The target was tubulin-specific chaperone A from Trichonephila, possibly a single domain of it: MDAETAKALRGRAKAALTGTKNFIEKDEQIFNNNNISNKLEKLELIYTEFDQADAALPFESSEMEEFEAKYYETKAKLQNILENLSVRTNVYMIIQMCF

The starting binder was a nanobody, numbered sequentially along its chain: QVQLQESGGGLVQAGGSLRLSCAASGSTISGYRTTWYRQAPGKQREWVATMLPSGRAYYASSVEGRFTLSRDNAKNTVYLQMNSLKPEDTAVYYCNLVVGARDYWGQGTQVTVSS

Predicted starting complex, target first:
């Protein structure tokens, strides 16, 4: 992989990560288990693409630290949303059983 | 079931060293990404270092040159060697293993660096 191709792929991975964060932050976004689970799966593919591209560039130009910080923040938000959906489901099921 | 167990934390004076261990059961660590994070009281959890499946390692700038990742596949363990420790390194250190789309966390190990 040449440097020009690697920079383009790294840029695409960074943009995809930003797109995932924007999905979470949309005021009108409705979350469900399927769309959050799909985003978590895609997030791991984004990480792999970033890693392959960044590793093909000089070490001093690595953007891994900035990427890791944003990736971790984004992943934690997705996981927290998924946990909250599971808690809501369990509460609704318990209430239905009581009535 | 995949389980991670961290160990090696403790109290150390500034300039000292500690070696943290993350031992896995229920999955191999070779072929998967292993990451150390840390969280100080009142702060957000932050990235420390990542070992890729290839064995290549990346470090946060705050620890680069002082911390070193290594892996012992026979013991199914990732190590974080921490040298030249500073009071700013005081935190609970967490090990994370990513297998496919699932990640697994240890319970954390406390590192306290006194001045």
């Amino acid at each position: 992989m040449d440097a020009e191709t690697a920079k383009a792929l790294r840029g695409r991975a960074k943009a995809a990560l930003t797109g995932t964060k924007n999905f979470i932050e949309k005021d009108e976004q409705i979350f469900n288990n399927n769309n959050i689970s799909n985003k978590l799966e895609k997030l791991e593919l984004i990480y792999t693409e970033f890693d392959q591209a960044d590793a093909a560039l000089p070490f001093e130009s690595s953007e891994m630290e900035e990427f890791e910080a944003k990736y971790y923040e984004t992943k934690a938000k997705l996981q927290n949303i998924l946990e909250n959906l599971s808690v809501r489901t369990n509460v609704y099921m318990i209430i239905q059983m009581c009535f | 079931q995949v389980q991670l167990q961290e160990s090696g934390g403790g109290l150390v004076q500034a300039g000292g060293s500690l070696r943290l261990s993350c031992a896995a059961s229920g999955s191999t660590i070779s072929g998967y990404r292993t990451t150390w994070y840390r969280q100080a009281p009142g702060k957000q959890r932050e990235w420390v270092a990542t070992m890729l499946p290839s064995g290549r390692a990346y470090y946060a700038s705050s620890v680069e040159g002082r911390f070193t990742l290594s892996r012992d596949n026979a013991k199914n363990t990732v190590y974080l060697q921490m040298n030249s420790l500073k009071p700013e390194d005081t935190a609970v250190y967490y090990c994370n293993l990513v297998v496919g789309a699932r990640d697994y966390w240890g319970q954390g190990t406390q590192v306290t660096v006194s001045s």

All structures and effects on binding described here came from computational prediction, and none was measured in a laboratory.

The first variant carried T50E in the binder's CDR2, where the threonine hydrogen-bonded to target E68. Evaluation suggested poorer binding than for the starting design, which remained the running best. No reliable binding geometry emerged, probably because the change set a negative charge beside E68.

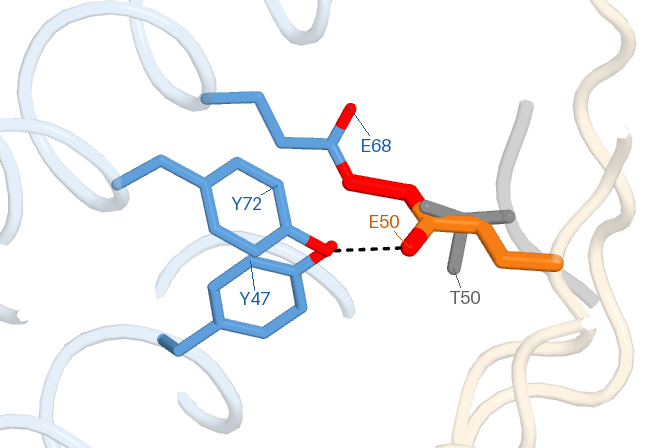
T50E is shown with target Y47, E68 and Y72, with the old side chain gray, the new one orange and target residues blue. Only one of the repeated predictions is pictured each time, with dashes for its possible hydrogen bonds; the description keeps to bonds found in a majority of the models.

L52F enlarged a CDR2 leucine that rested against target D51. The predicted verdict was strongly destabilizing for binding. The variant could not be placed on the target with confidence; a rigid aromatic ring may have been too bulky for this site.

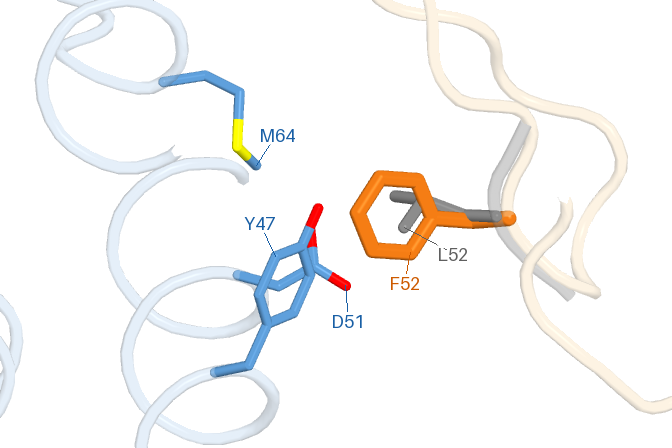
L52F, laid onto the earlier design's pose, is shown with target Y47, D51 and M64.

R56K replaced a CDR2 arginine that only grazed target F59. The change greatly hurt predicted binding and left the complex uncertain. Lysine preserved the charge, and so slight a contact did not explain the loss.

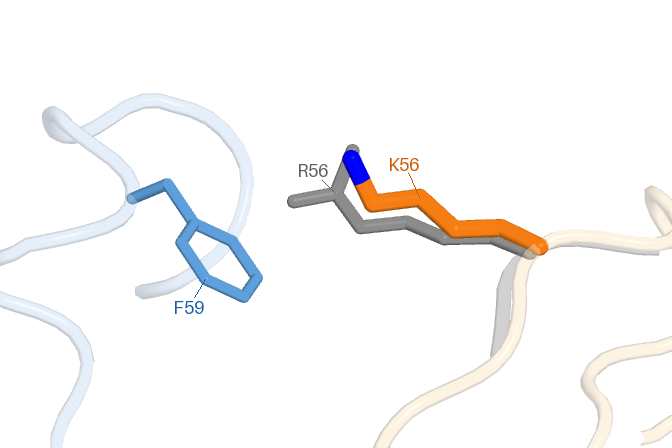
R56K, laid onto the earlier design's pose, is shown with target F59.

T50R put arginine in place of the threonine bonded to target E68. This variant was predicted to outperform the starting design and became the running best. R50 formed a salt bridge with E68 and both hydrogen-bonded to and packed against target Y72. The binder shifted: its R33 gained contacts with target Y71 and Y72, and its L52 with target Y47, while its framework residues Y37 and R45 left Y72 and W47 left target E65. Pairing with the charge of E68 probably drove the gain.

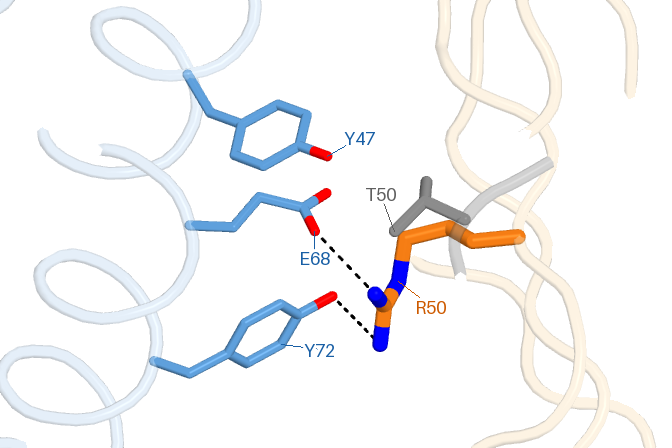
T50R is shown with target Y47, E68 and Y72.

V98I lengthened a CDR3 valine that lay against target E44. Modelling suggested poorer binding than for the running best. Isoleucine kept that contact, but two hydrogen bonds disappeared, from binder R33 to target Y72 and from binder D103 to target Q79. The extra bulk may have nudged these neighbors out of position.

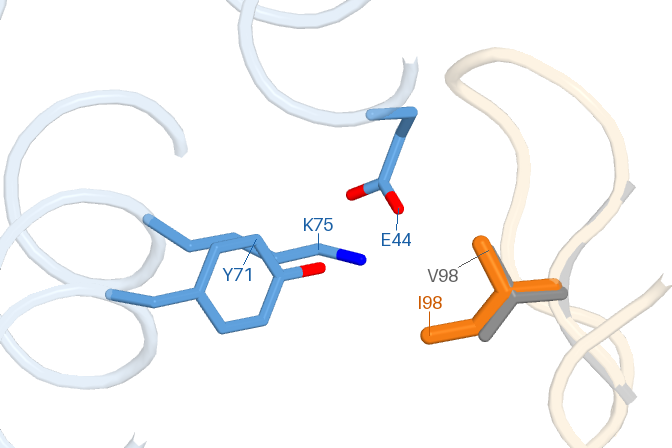
V98I is shown with target E44, Y71 and K75.

A101K changed a CDR3 alanine nestled against target L40 and E41. The computed verdict was destabilizing. Lysine touched the same residues without forming a salt bridge to E41, so its length and charge apparently brought no benefit.

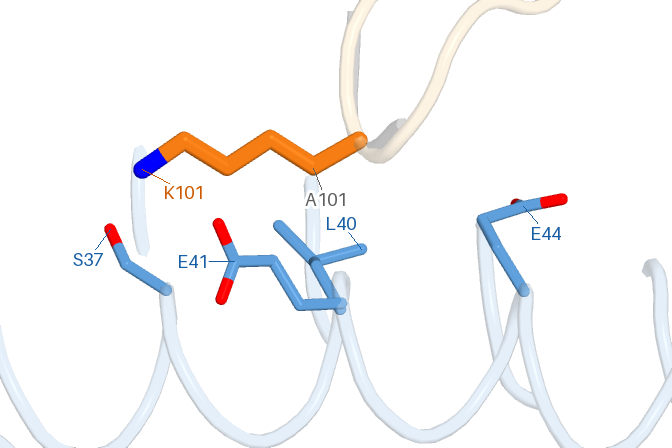
A101K is shown with target S37, L40, E41 and E44.

R33V altered a heavily engaged CDR1 residue. The arginine formed a salt bridge with target E44, packed against Y47 and Y71, and hydrogen-bonded to Y71 and Y72, although it lay near the target's positively charged K75. The change severely hurt predicted binding, and no dependable complex was obtained. Valine presumably lacked both the reach and the polar groups to replace this network.

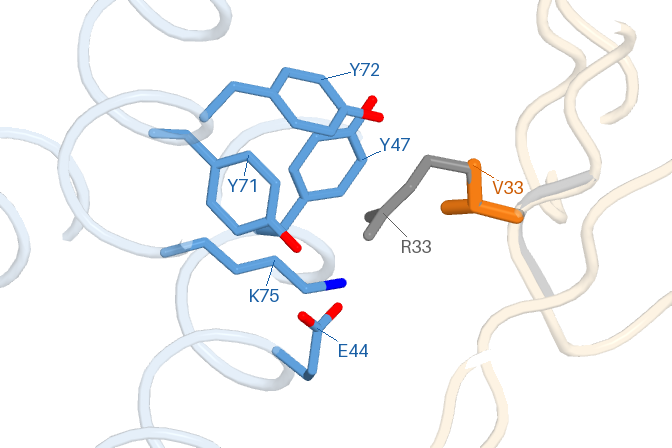
R33V, laid onto the earlier design's pose, is shown with target E44, Y47, Y71, Y72 and K75.

P53S replaced a CDR2 proline that sat against target Y47. The variant was predicted to underperform the running best. Serine traded that packing for a hydrogen bond to target D51, which may not have made up for losing the proline's nonpolar surface and its restraint on the loop.

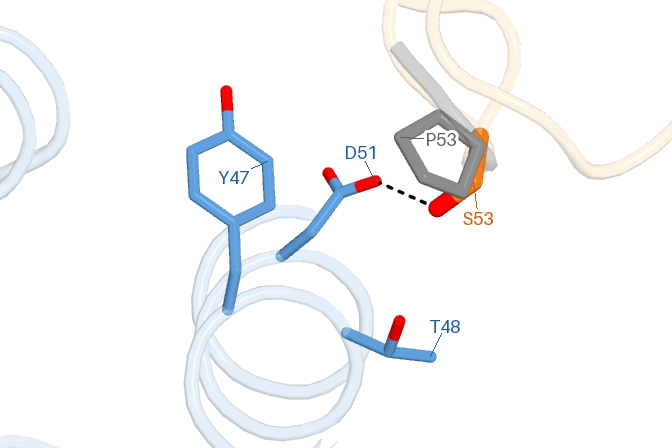
P53S is shown with target Y47, T48 and D51.

L52D introduced an acid where the binder's leucine now touched target Y47, D51 and M64. Evaluation suggested much poorer binding. The binder's placement became uncertain, most likely because the aspartate and D51 repelled each other.

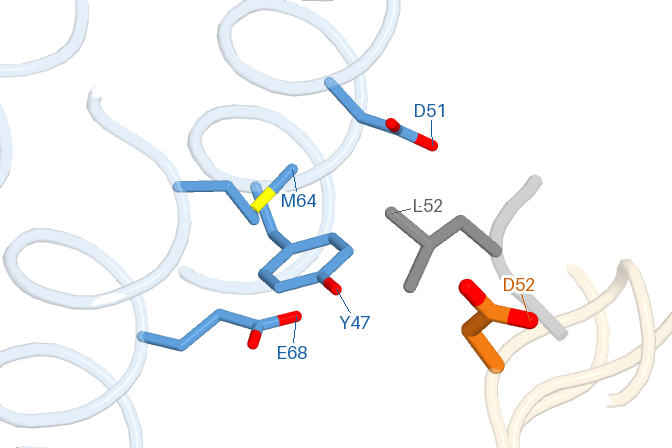
L52D is shown with target Y47, D51, M64 and E68.

R50Y exchanged the binder arginine that engaged target E68 and Y72. The predicted verdict was destabilizing. Tyrosine hydrogen-bonded to E68 and packed against both residues, but could not form a salt bridge. The binder moved, bringing its T35 to Y72 and its R45 backbone to target N80, while its L52 lost contact with target Y47, D51 and M64. The missing charge pair and the displaced CDR2 plausibly outweighed the new contacts.

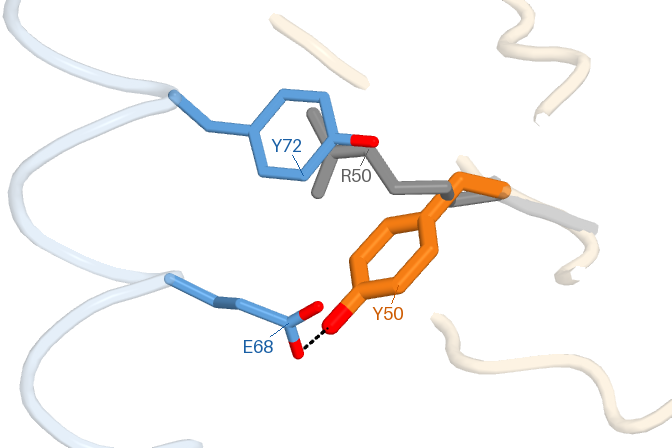
R50Y is shown with target E68 and Y72, with the old binder laid onto the new pose.

R56K was next made in the T50R background. Here the binder's arginine formed salt bridges with target D51 and D54, hydrogen-bonded to the D51 backbone, and lay against D54 and A55. The change greatly hurt predicted binding, again leaving no trustworthy complex. Arginine's broad guanidinium group can engage several partners at once, which lysine probably could not match, although this did not account for the earlier result.

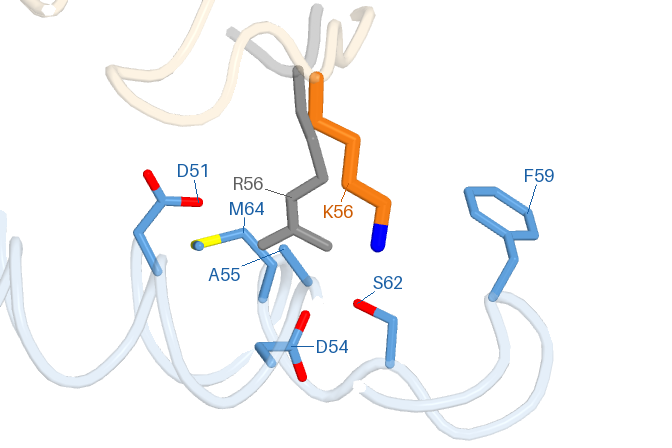
R56K is shown with target D51, D54, A55, F59, S62 and M64.

A101P placed proline at the CDR3 alanine touching target L40 and E41. This variant was predicted to fall short of the running best. Both contacts persisted and so offered no explanation. Taken with A101K, the result hinted that the position had little tolerance for anything larger than alanine.

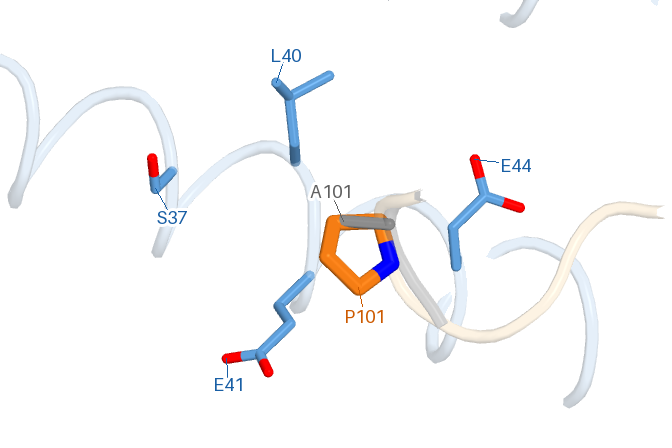
A101P is shown with target S37, L40, E41 and E44.

L52S shortened the binder leucine that contacted target Y47, D51 and M64. Modelling suggested much better binding, and the variant, carrying T50R and L52S, became the running best. Serine gave up the packing and hydrogen-bonded to D51. Binder P53 also came against D51, and binder R56 gained a hydrogen bond to the backbone of target D54. A small, neutral hydroxyl group probably suited the aspartate while letting CDR2 settle more closely.

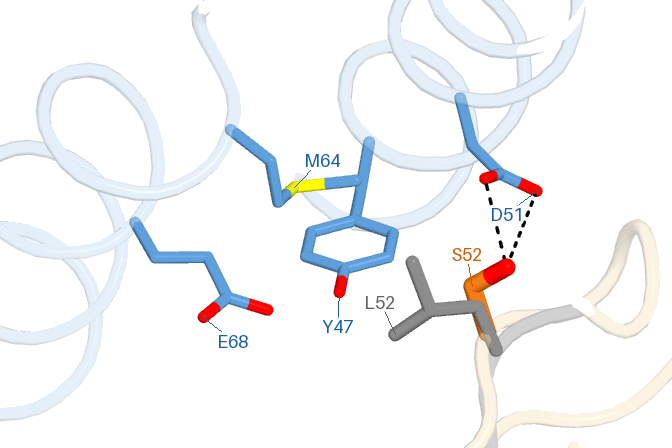
L52S is shown with target Y47, D51, M64 and E68.

S52Q lengthened the binder serine that hydrogen-bonded to target D51. The computed verdict was destabilizing. Glutamine packed against and hydrogen-bonded to both target Y47 and D51, but binder P53 lost its contact with Y47. The longer side chain seemed to gain contacts at the expense of the loop's fit.

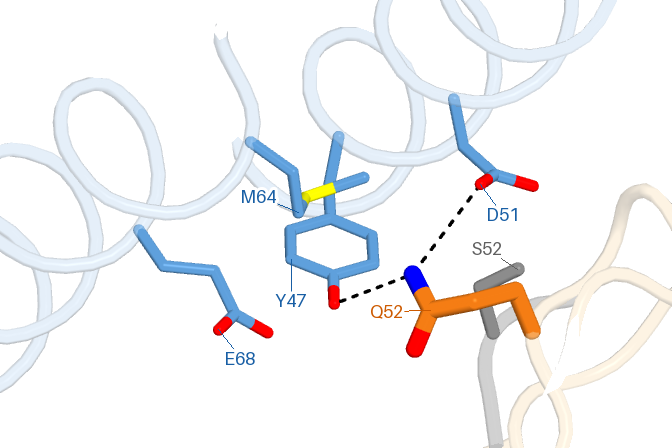
S52Q is shown with target Y47, D51, M64 and E68.

R33L substituted leucine for the CDR1 arginine linking target E44, Y47, Y71 and Y72. The change hurt predicted binding. Leucine still packed against Y47 and Y71 but made no salt bridge or hydrogen bonds. Binder P53 gained contact with target T48, while binder R56 lost its bond to the backbone of target L57 and binder Y58 left target F59. The retained packing may explain why the penalty was milder than with valine.

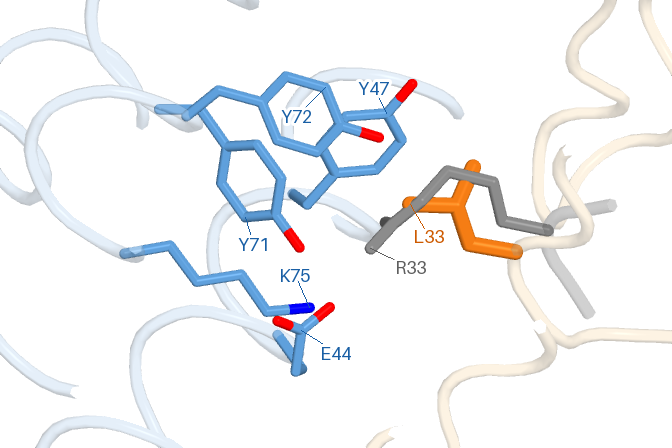
R33L is shown with target E44, Y47, Y71, Y72 and K75.

R33E reversed the charge of the same binder arginine, which paired with target E44 and lay near target K75. The variant was predicted to underperform the running best by a wide margin. Glutamate hydrogen-bonded to target Y47 and Y72 and packed against Y47, but sat close to the acidic E44 and E68. Binder R56 again lost its bond to target L57. Repulsion from the two acids probably outweighed any relief near K75.

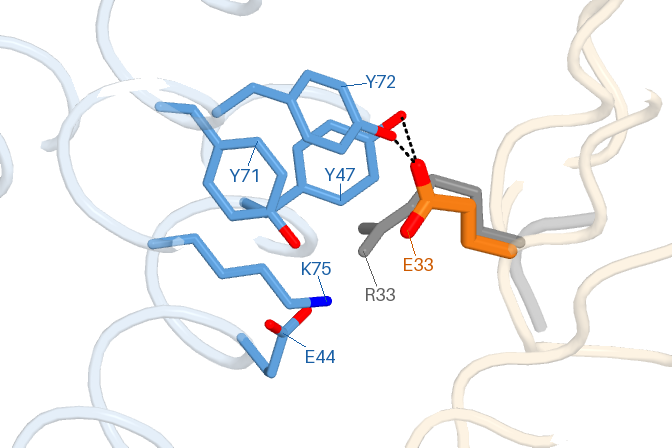
R33E is shown with target E44, Y47, Y71, Y72 and K75.

S52R introduced a positive charge at the binder serine bonded to target D51. Evaluation suggested much poorer binding. Arginine formed salt bridges with target D51 and D54 and packed against D51 and M64, while binder Y58 moved from target F59 to E68. Despite its complementary charge, it may have crowded the loop and competed with binder R56 for D54.

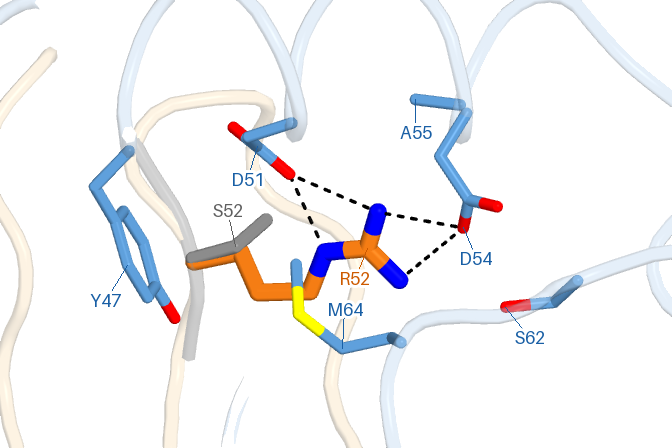
S52R is shown with target Y47, D51, D54, A55, S62 and M64.

The best design overall carried T50R and L52S. It had a confidently modelled interface and was predicted to bind far better than the starting nanobody. Its sequence was: QVQLQESGGGLVQAGGSLRLSCAASGSTISGYRTTWYRQAPGKQREWVARMSPSGRAYYASSVEGRFTLSRDNAKNTVYLQMNSLKPEDTAVYYCNLVVGARDYWGQGTQVTVSS

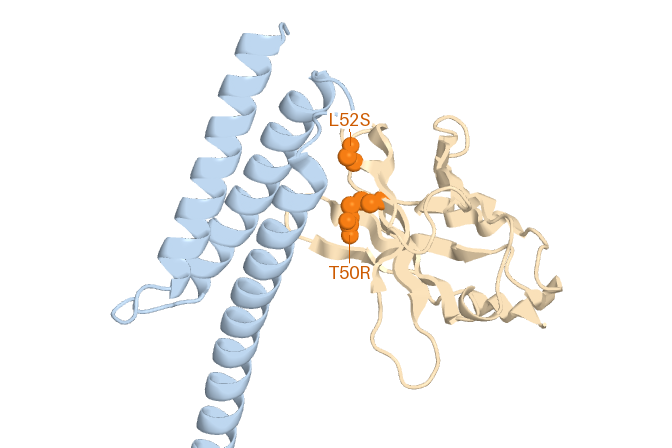
The whole final complex is shown with the target pale blue, the binder pale orange and the side chains that differ from the start as orange spheres.

On this largely helical, acidic and tyrosine-rich surface, the predictions favored arginine at three binder positions. R33 paired with target E44 and engaged Y47, Y71 and Y72; R50 paired with target E68 and engaged Y72; and R56 paired with target D54 and bonded to the nearby backbone. At binder position 52 they favored a small, neutral hydrogen-bond donor facing target D51, with P53 kept against target Y47 and D51. In CDR3, compact side chains fared best, V98 against target E44 and A101 against L40 and E41. Binder S54 with target D51, Y58 with F59 and M64, and D103 with K75 completed the interface, but these positions were not varied.

The predictions disfavored acids at binder positions 33, 50 and 52, uncharged replacements for R33 and R50, lysine in place of R56, and added bulk at 52, 98 and 101. Positive charge and extra contacts were not sufficient in themselves, and appeared useful only where the side chain also fitted the space available.